Designing a minibinder against a helical stretch of a bacterial aminoacyltransferase

Two long helices joined by a short loop give a binder very little to hold. There is no deep pocket, only shallow stripes of leucine, isoleucine, valine and tyrosine, bordered by many charged side chains. A binder must cover the greasy stripes with greasy side chains of its own, and it must meet the charges at the edges without placing like against like. The target here is an aminoacyltransferase from Bacteria, possibly one domain of it, and the binder is a minibinder of 78 residues built from three helices. Structures and outcomes alike are computed, not measured, so whether any of these designs really binds is unknown.

Target sequence: MLGHFDEIYRRLDRLEQEYEAITQALRRIEAGLAGESGRREILERDLAELKQHVAALQSRIEEIEQRLGR

Starting binder sequence: DEELKKYIKAMAKPLKVIMKHTKNIIDLLKNGRPANKPSSKFINIDEDERAAYAEAFEEFYEMYKKLHKKLEKILEAI

Folding the sequences together gives this model.
Amino acid sequence: MLGHFDEIYRRLDRLEQEYEAITQALRRIEAGLAGESGRREILERDLAELKQHVAALQSRIEEIEQRLGR
Amino acid sequence: DEELKKYIKAMAKPLKVIMKHTKNIIDLLKNGRPANKPSSKFINIDEDERAAYAEAFEEFYEMYKKLHKKLEKILEAI
């Protein structure tokens, strides 16, 4: 009983971490495009990082969906 | 469980923030930098490259919308 809620809360905590990573990457990209110091290689690096976190976000939401949808 | 529902609701809100930032990035790529920053340097990205980057962020935006709907369905199922 308590084990079910602990697992769900751990998955929610991991989801929160992905939100933070995605938000920070987006803020860096937005600032680079709008600001003084934007460079192509920095944009490409931040975009690659963003792609990884977006895939992880999708996976974690699907895991939560499967655990709660049963 | 009302506590779990509150937690999941709190998780859907940051996804809206993510969508807002993504939309701003798309607008910057399509419309260029604000004119009120004359000392700013935009990355030398030609029109075709800007369109390709904008397309990638539009795909992210559509994915974020799908994920938001999944969270809403989870909330209704619990």

In the starting model, binder helix 1 runs along the target's first helix, helix 3 lies mainly along the second, and the short helix 2 sits near the loop between them. Each variant below is compared with the baseline, meaning the best design so far.

Q: Both replacements fall in the middle of binder helix 1: Leu15→His/His21→Arg. How does this variant compare with the starting design?

A: It ranks better in the predictions, and it becomes the new baseline. Leu15 rests against the target's Tyr19, and His15 keeps only a marginal contact there. His21 touches the target's Leu26 and hydrogen-bonds to its Glu30. Arg21 keeps Leu26, adds Arg27 despite the like charge, and forms a salt bridge with Glu30. That new charge pairing may help, but the two replacements came together, so neither can be credited alone.

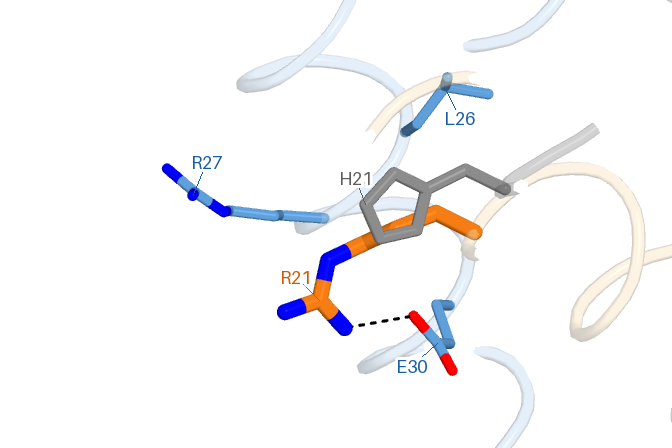
Close-up of His21→Arg, with the old side chain in gray, the new one in orange and the target's Leu26, Arg27 and Glu30 in blue. The close-ups each come from a single predicted structure, whose polar contacts are dashed; the description keeps to bonds found in a majority of the models.

Q: Binder residue 35 lies in the loop after helix 1. What does Ala35→Pro do?

A: The variant is computed to be neutral, about level with the baseline, which stays in place. Neither Ala35 nor Pro35 has a steady contact with the target, so there is little at the interface for this replacement to change.

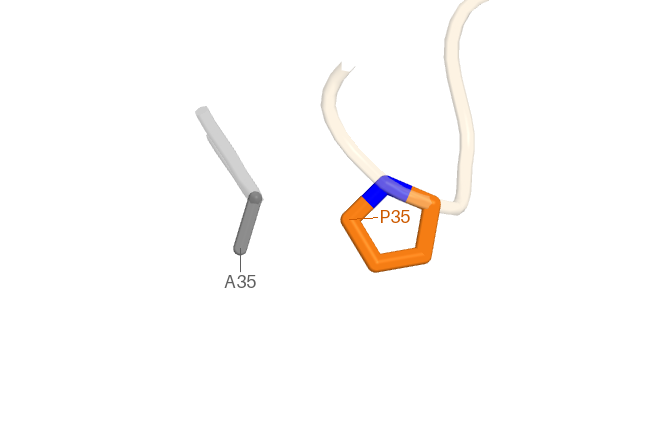
Close-up of Ala35→Pro, with the old binder laid onto the new pose and no target residue close enough to be drawn.

Q: Two aromatic residues change, one early in helix 1 and one in helix 3: Tyr7→Phe/Phe57→Trp. Is the pair an improvement?

A: No, it is a far poorer predicted binder, and the baseline is kept. Tyr7 touches the target's Tyr9, Leu12 and Asp13 and hydrogen-bonds to Asp13 and to the backbone of Tyr9; Phe7 keeps only Leu12. Trp57 still covers the target's Ile29, Leu47 and Leu50, trading Leu43 for Leu26. Nearby, the binder's Phe60 loses the target's Ile22 and Leu26. The larger tryptophan may crowd its neighbors, but this variant cannot separate the two replacements.

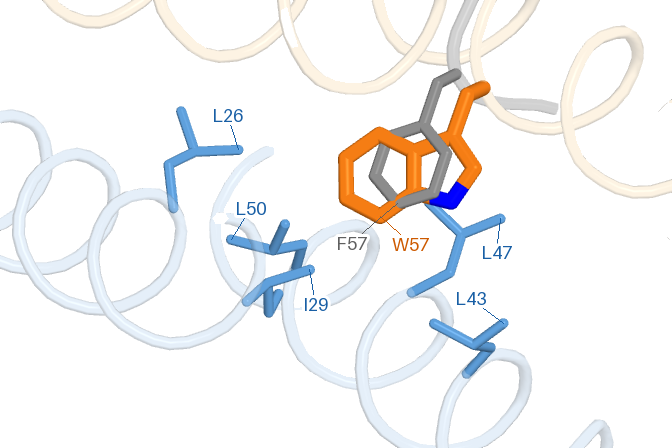
Close-up of Phe57→Trp beside the target's Leu26, Ile29, Leu43, Leu47 and Leu50.

Q: Position 29 is near the end of helix 1. What follows from Leu29→Lys?

A: This single replacement is predicted to diminish binding by a large margin, so the baseline stands. Leu29 rests against the target's Leu33, while Lys29 finds no steady contact at all. The likely reason is polarity: a charged side chain is a poor substitute for a greasy one beside a leucine.

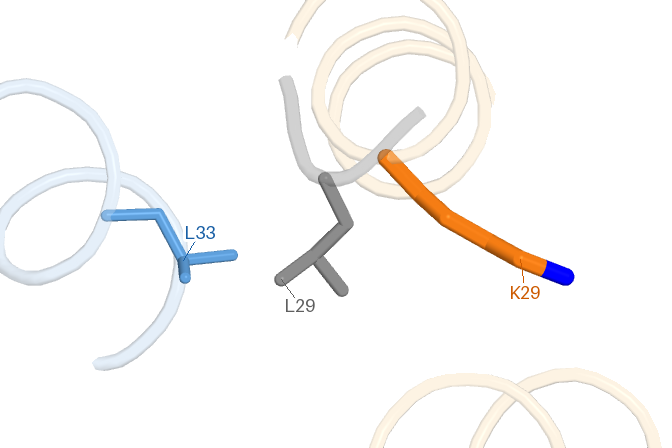
Close-up of Leu29→Lys beside the target's Leu33.

Q: One replacement is at the very first residue and the other returns to position 21 in helix 1: Asp1→Leu/Arg21→Glu. Where does this variant rank?

A: Far worse than the baseline in the predictions, and it is not carried forward. Residue 1 has only a marginal contact with the target's Tyr9 before and after. At position 21 the change is sharper: Arg21 pairs with the target's Glu30, whereas Glu21 sits near that same Glu30 with a matching negative charge. Repulsion there is the probable cause, though the replacements were made together.

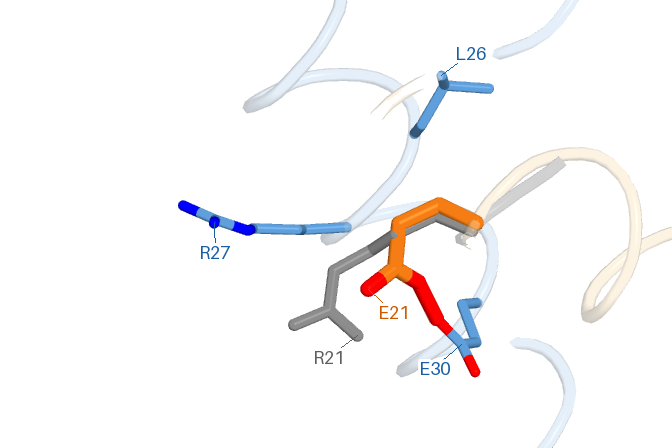
Close-up of Arg21→Glu beside the target's Leu26, Arg27 and Glu30.

Q: Both of these lie in helix 1, one near its start and one further along: Leu4→Phe/Asn24→Ser. Does the variant move the ranking?

A: It is computed to be about as favorable as the baseline, which remains. Leu4 has slight contact with the target's Tyr9 and Leu12; Phe4 makes fuller contact with both and adds the target's Phe5 and Ile8. Ser24 keeps the hydrogen bond to the target's Glu30 but loses the packing that Asn24 had. Extra contact at the end of the interface brings no visible gain here, and a small gain and a small loss could be hiding each other.

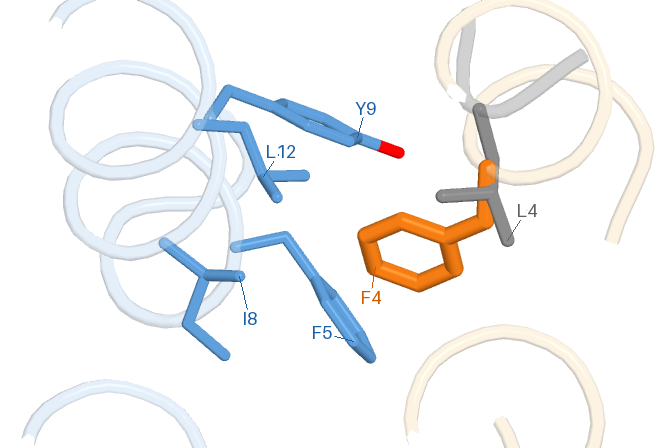
Close-up of Leu4→Phe beside the target's Phe5, Ile8, Tyr9 and Leu12.

Q: Now helix 2 and the start of helix 3: Asn44→Asp/Tyr53→Glu. What is the predicted effect?

A: The variant ranks worse, and the baseline is unchanged. Residue 44 has only marginal contacts, shifting from the target's Arg40 to its Ser37 and Gly38. Tyr53 touches the target's Arg40, Leu43 and Glu44 and hydrogen-bonds to Glu44; Glu53 keeps only Leu43 and places a negative charge near Glu44. Like charge and lost aromatic surface at position 53 probably contribute, but the pair was not split.

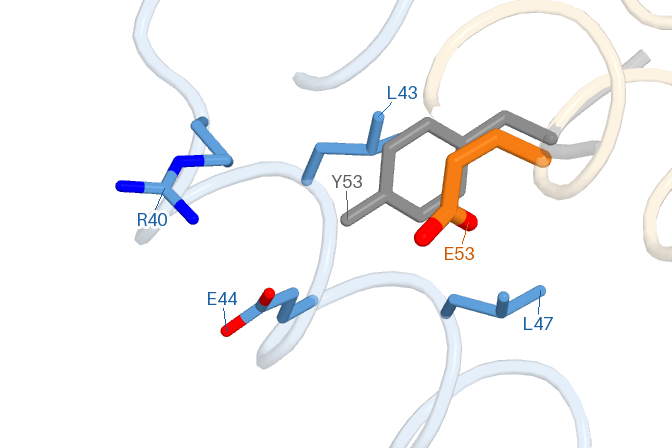
Close-up of Tyr53→Glu beside the target's Arg40, Leu43, Glu44 and Leu47.

Q: Position 7 comes up again, along with a loop residue: Tyr7→Glu/Lys37→His. Better, worse or neither?

A: Neither: the variant ranks about level with the baseline, which is retained. Glu7 gives up the target's Tyr9 and Asp13, keeps Leu12, and comes near the like-charged Glu16. Lys37 has only a marginal contact with the target's Ala34, and His37 has none. The contacts do not explain why so much loss at position 7 goes unpunished. It does suggest that losing Tyr7's contacts was not the main trouble in the earlier Tyr7→Phe/Phe57→Trp variant.

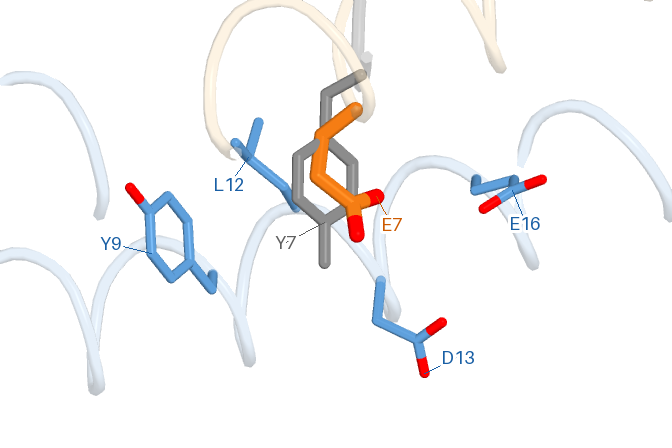
Close-up of Tyr7→Glu beside the target's Tyr9, Leu12, Asp13 and Glu16.

Q: Two leucines near the end of helix 3 change: Leu67→His/Leu75→Tyr. How does the variant fare?

A: It is predicted to bind about as well as the baseline, which stays. Leu67 rests against the target's Leu57 and Gln58; His67 keeps Gln58 and reaches Val54 instead of Leu57. Leu75 touches the target's Leu12, and Tyr75 has no steady contact. The binder's Lys70 also gains a salt bridge with the target's Glu62, which may offset some of the loss.

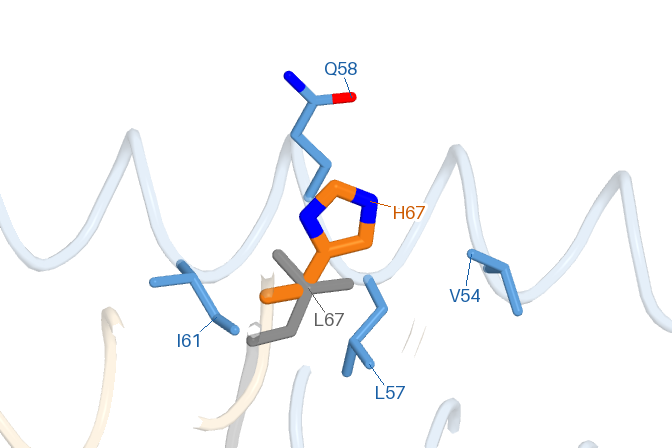
Close-up of Leu67→His beside the target's Val54, Leu57, Gln58 and Ile61.

Q: Residue 14 sits inside helix 1, next to His15. What does Pro14→Leu do?

A: It is predicted to boost binding, and the variant becomes the new baseline. The direct contacts do not show why, since Pro14 and Leu14 both rest against the target's Tyr19. Elsewhere, the backbone of the binder's Leu4 gains a hydrogen bond to the target's Tyr9, and Tyr7 trades its bond to Asp13 for one to Glu16. One possible reason is that proline fits poorly inside a helix and leucine fits well. As a single replacement, it earns the credit itself.

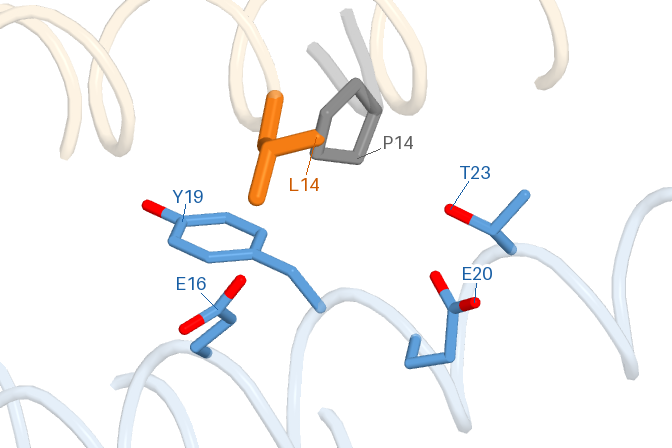
Close-up of Pro14→Leu beside the target's Glu16, Tyr19, Glu20 and Thr23.

Q: Next come the first residue and an aromatic in helix 3: Asp1→Glu/Phe60→Leu. Is the variant favorable?

A: It is computed to be unfavorable, ranking worse than the baseline, which is kept. Residue 1 has no steady contact in either form. Phe60 covers the target's Leu47, Leu50, Lys51 and Val54, while Leu60 holds only Leu50 and Val54. Leucine is greasy too, so the smaller surface is the likelier problem, with the caveat that two replacements were made.

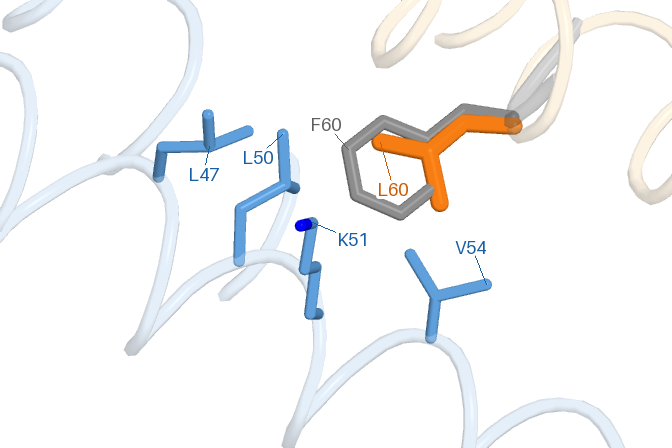
Close-up of Phe60→Leu beside the target's Leu47, Leu50, Lys51 and Val54.

Q: Near the end of helix 3, one positive residue takes the place of another: Lys70→Arg. What changes?

A: Almost nothing in the ranking, and the baseline remains. Both side chains form a salt bridge with the target's Glu65, and Arg70 only gives up contact with Ile61. Keeping the charge probably keeps most of what this position offers.

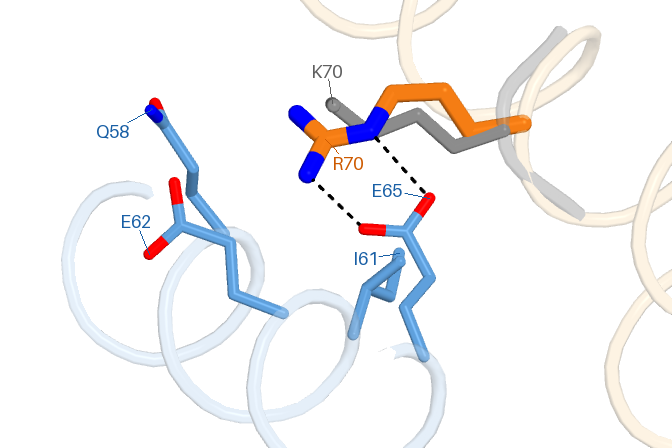
Close-up of Lys70→Arg beside the target's Gln58, Ile61, Glu62 and Glu65.

Q: Position 60 in helix 3 is tested on its own with Phe60→Glu. How does it rank?

A: Far worse than the baseline in the predictions, so it is dropped. Glu60 keeps the target's Leu50 and Lys51 but loses Leu47 and Val54. Although Lys51 carries the opposite charge, a negative side chain is a poor match for the greasy surface around it, which is the likely reason.

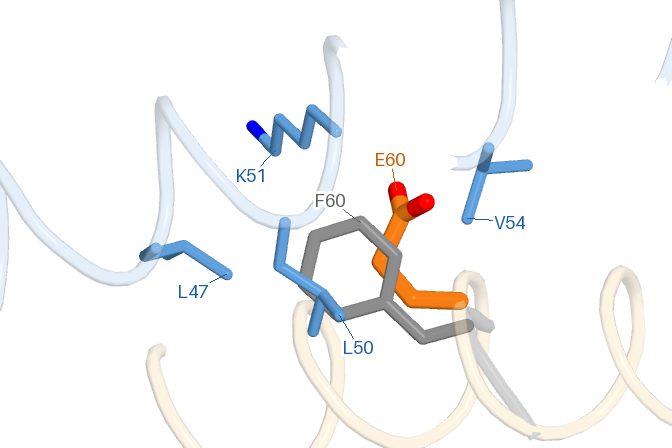
Close-up of Phe60→Glu beside the target's Leu47, Leu50, Lys51 and Val54.

Q: One replacement is in helix 1 and one at the start of helix 3: Ala12→Ile/Tyr53→Phe. Does the ranking shift?

A: No clear shift is predicted, and the baseline stays. Residue 12 has no steady contact with the target in either form. Phe53 keeps Tyr53's contacts with the target's Leu43, Glu44 and Leu47 and loses only the hydrogen bond to Glu44. The aromatic ring therefore seems to matter more than that bond, unless Ile12 masks a small cost.

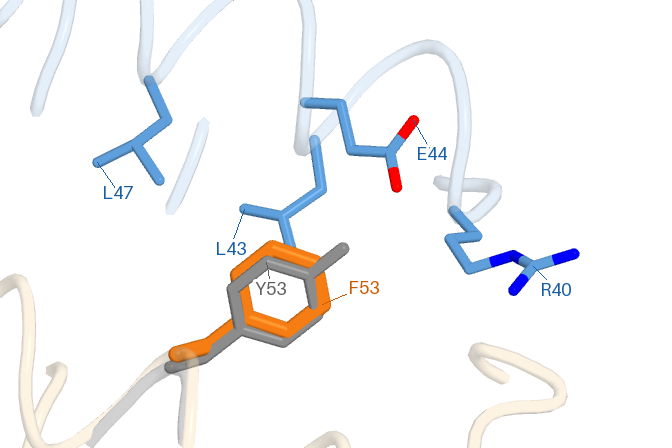
Close-up of Tyr53→Phe beside the target's Arg40, Leu43, Glu44 and Leu47.

Q: Position 21 in helix 1 is now changed alone: Arg21→Tyr. What is the result?

A: The variant is a much poorer predicted binder, and the baseline holds. Tyr21 touches more of the target than Arg21 does, reaching Thr23, Leu26, Arg27 and Glu30, with a hydrogen bond to Arg27. What it lacks is the salt bridge with Glu30. Losing that positive charge is the likely cause, and the number of contacts is evidently a poor guide here.

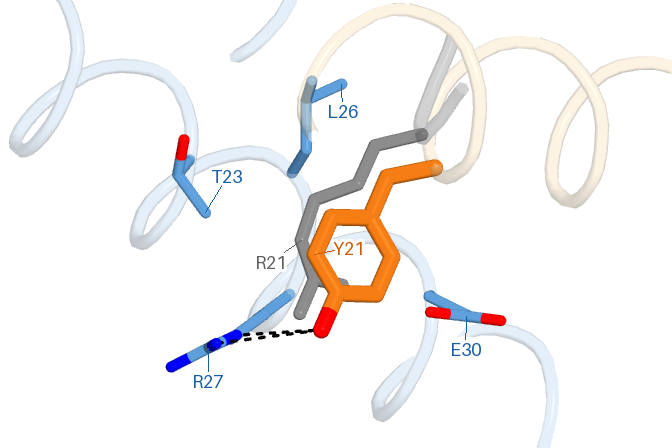
Close-up of Arg21→Tyr beside the target's Thr23, Leu26, Arg27 and Glu30.

Q: Residue 43 lies near the start of the short helix 2. What does Ile43→Pro do?

A: It ranks about the same, and the baseline is unchanged. Ile43 has no steady contact with the target in the baseline, and Pro43 makes only a marginal one with Gly38, so there is little binding surface to win or lose.

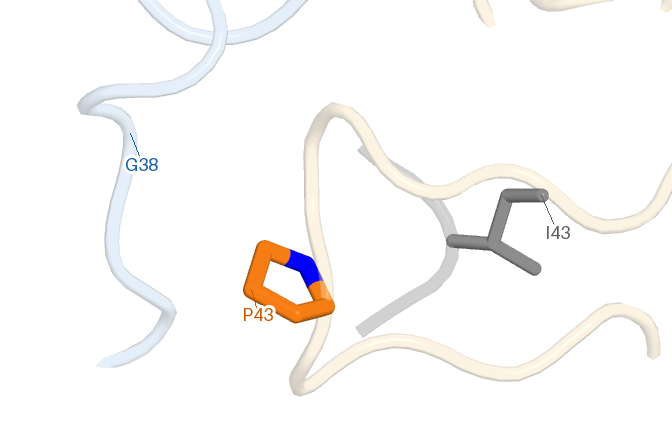
Close-up of Ile43→Pro, with the old binder laid onto the new pose, beside the target's Gly38.

Q: In the loop before helix 2, what comes of Lys37→Met?

A: The prediction is again roughly level, and the baseline is retained. Met37 gains contact with the target's Ala34, where Lys37 has nothing steady. Meanwhile the binder's Asn24 loses its hydrogen bond to the target's Glu30, and Leu28 loses contact with the same residue. These gains and losses may cancel.

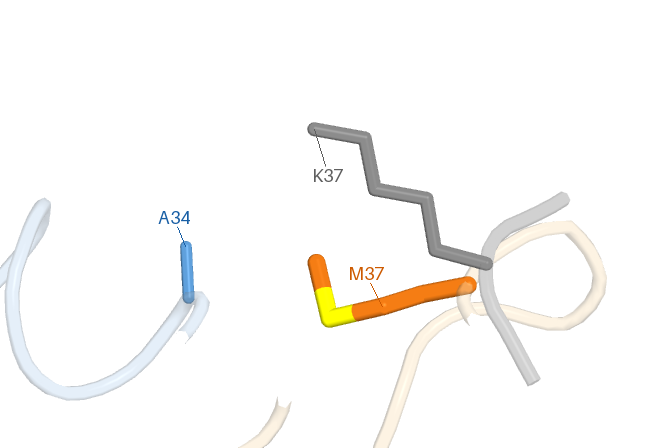
Close-up of Lys37→Met beside the target's Ala34.

Q: Ala10 in helix 1 makes no steady contact, and acidic target residues lie nearby. What does Ala10→Lys do?

A: It is computed to be no more favorable than the baseline and about equal to it, so it is not carried forward. Lys10 forms salt bridges with the target's Glu16 and Glu20. At the same time, the binder's Leu4 loses its backbone hydrogen bond to the target's Tyr9 and its contact with Leu68, and Tyr7 loses Tyr9. The new charge pairs may simply be paid for by those losses.

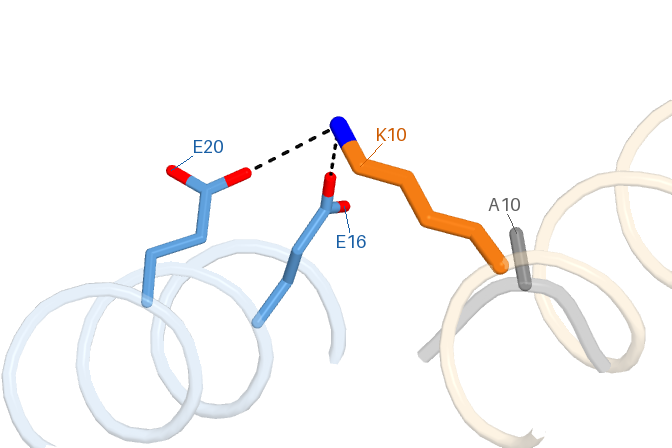
Close-up of Ala10→Lys, with the old binder laid onto the new pose, beside the target's Glu16 and Glu20.

The best design overall is the baseline set by Pro14→Leu, which also carries Leu15→His and His21→Arg. It ranks far better than the starting design in the predictions.

Final binder sequence: DEELKKYIKAMAKLHKVIMKRTKNIIDLLKNGRPANKPSSKFINIDEDERAAYAEAFEEFYEMYKKLHKKLEKILEAI

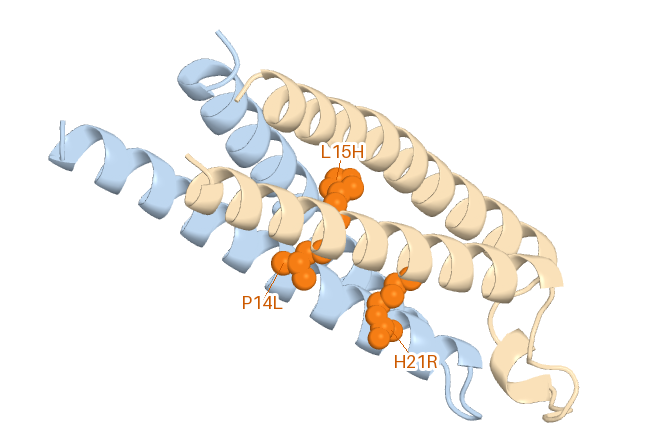
The whole final complex, with the target in pale blue, the binder in pale orange and the side chains that differ from the start as orange spheres.

What does this target want from a binder? The predictions favor a positive side chain at binder position 21, facing the target's Glu30. Arginine does much better there than tyrosine, and glutamate also fared badly, though in a pair. They favor leucine at 29 against the target's Leu33, and leucine over proline at 14.

In helix 3, they favor a large aromatic at 60, over the target's Leu47, Leu50 and Val54. Glutamate is clearly poor there, and leucine looks too small, though it was tested with a second replacement. Position 53 seems to want an aromatic ring, with or without its hydroxyl, and not an acid. Phenylalanine at 57 is the safer choice, since tryptophan appeared only in a losing pair. At 70, either positive residue serves to meet Glu65.

Other positions look forgiving: 10, 35, 37 and 43, and, from paired replacements only, 4, 7, 24 and 67. The things to avoid are a charge set against the target's leucines, an acid beside its glutamates, and the assumption that more contacts mean a better predicted binder.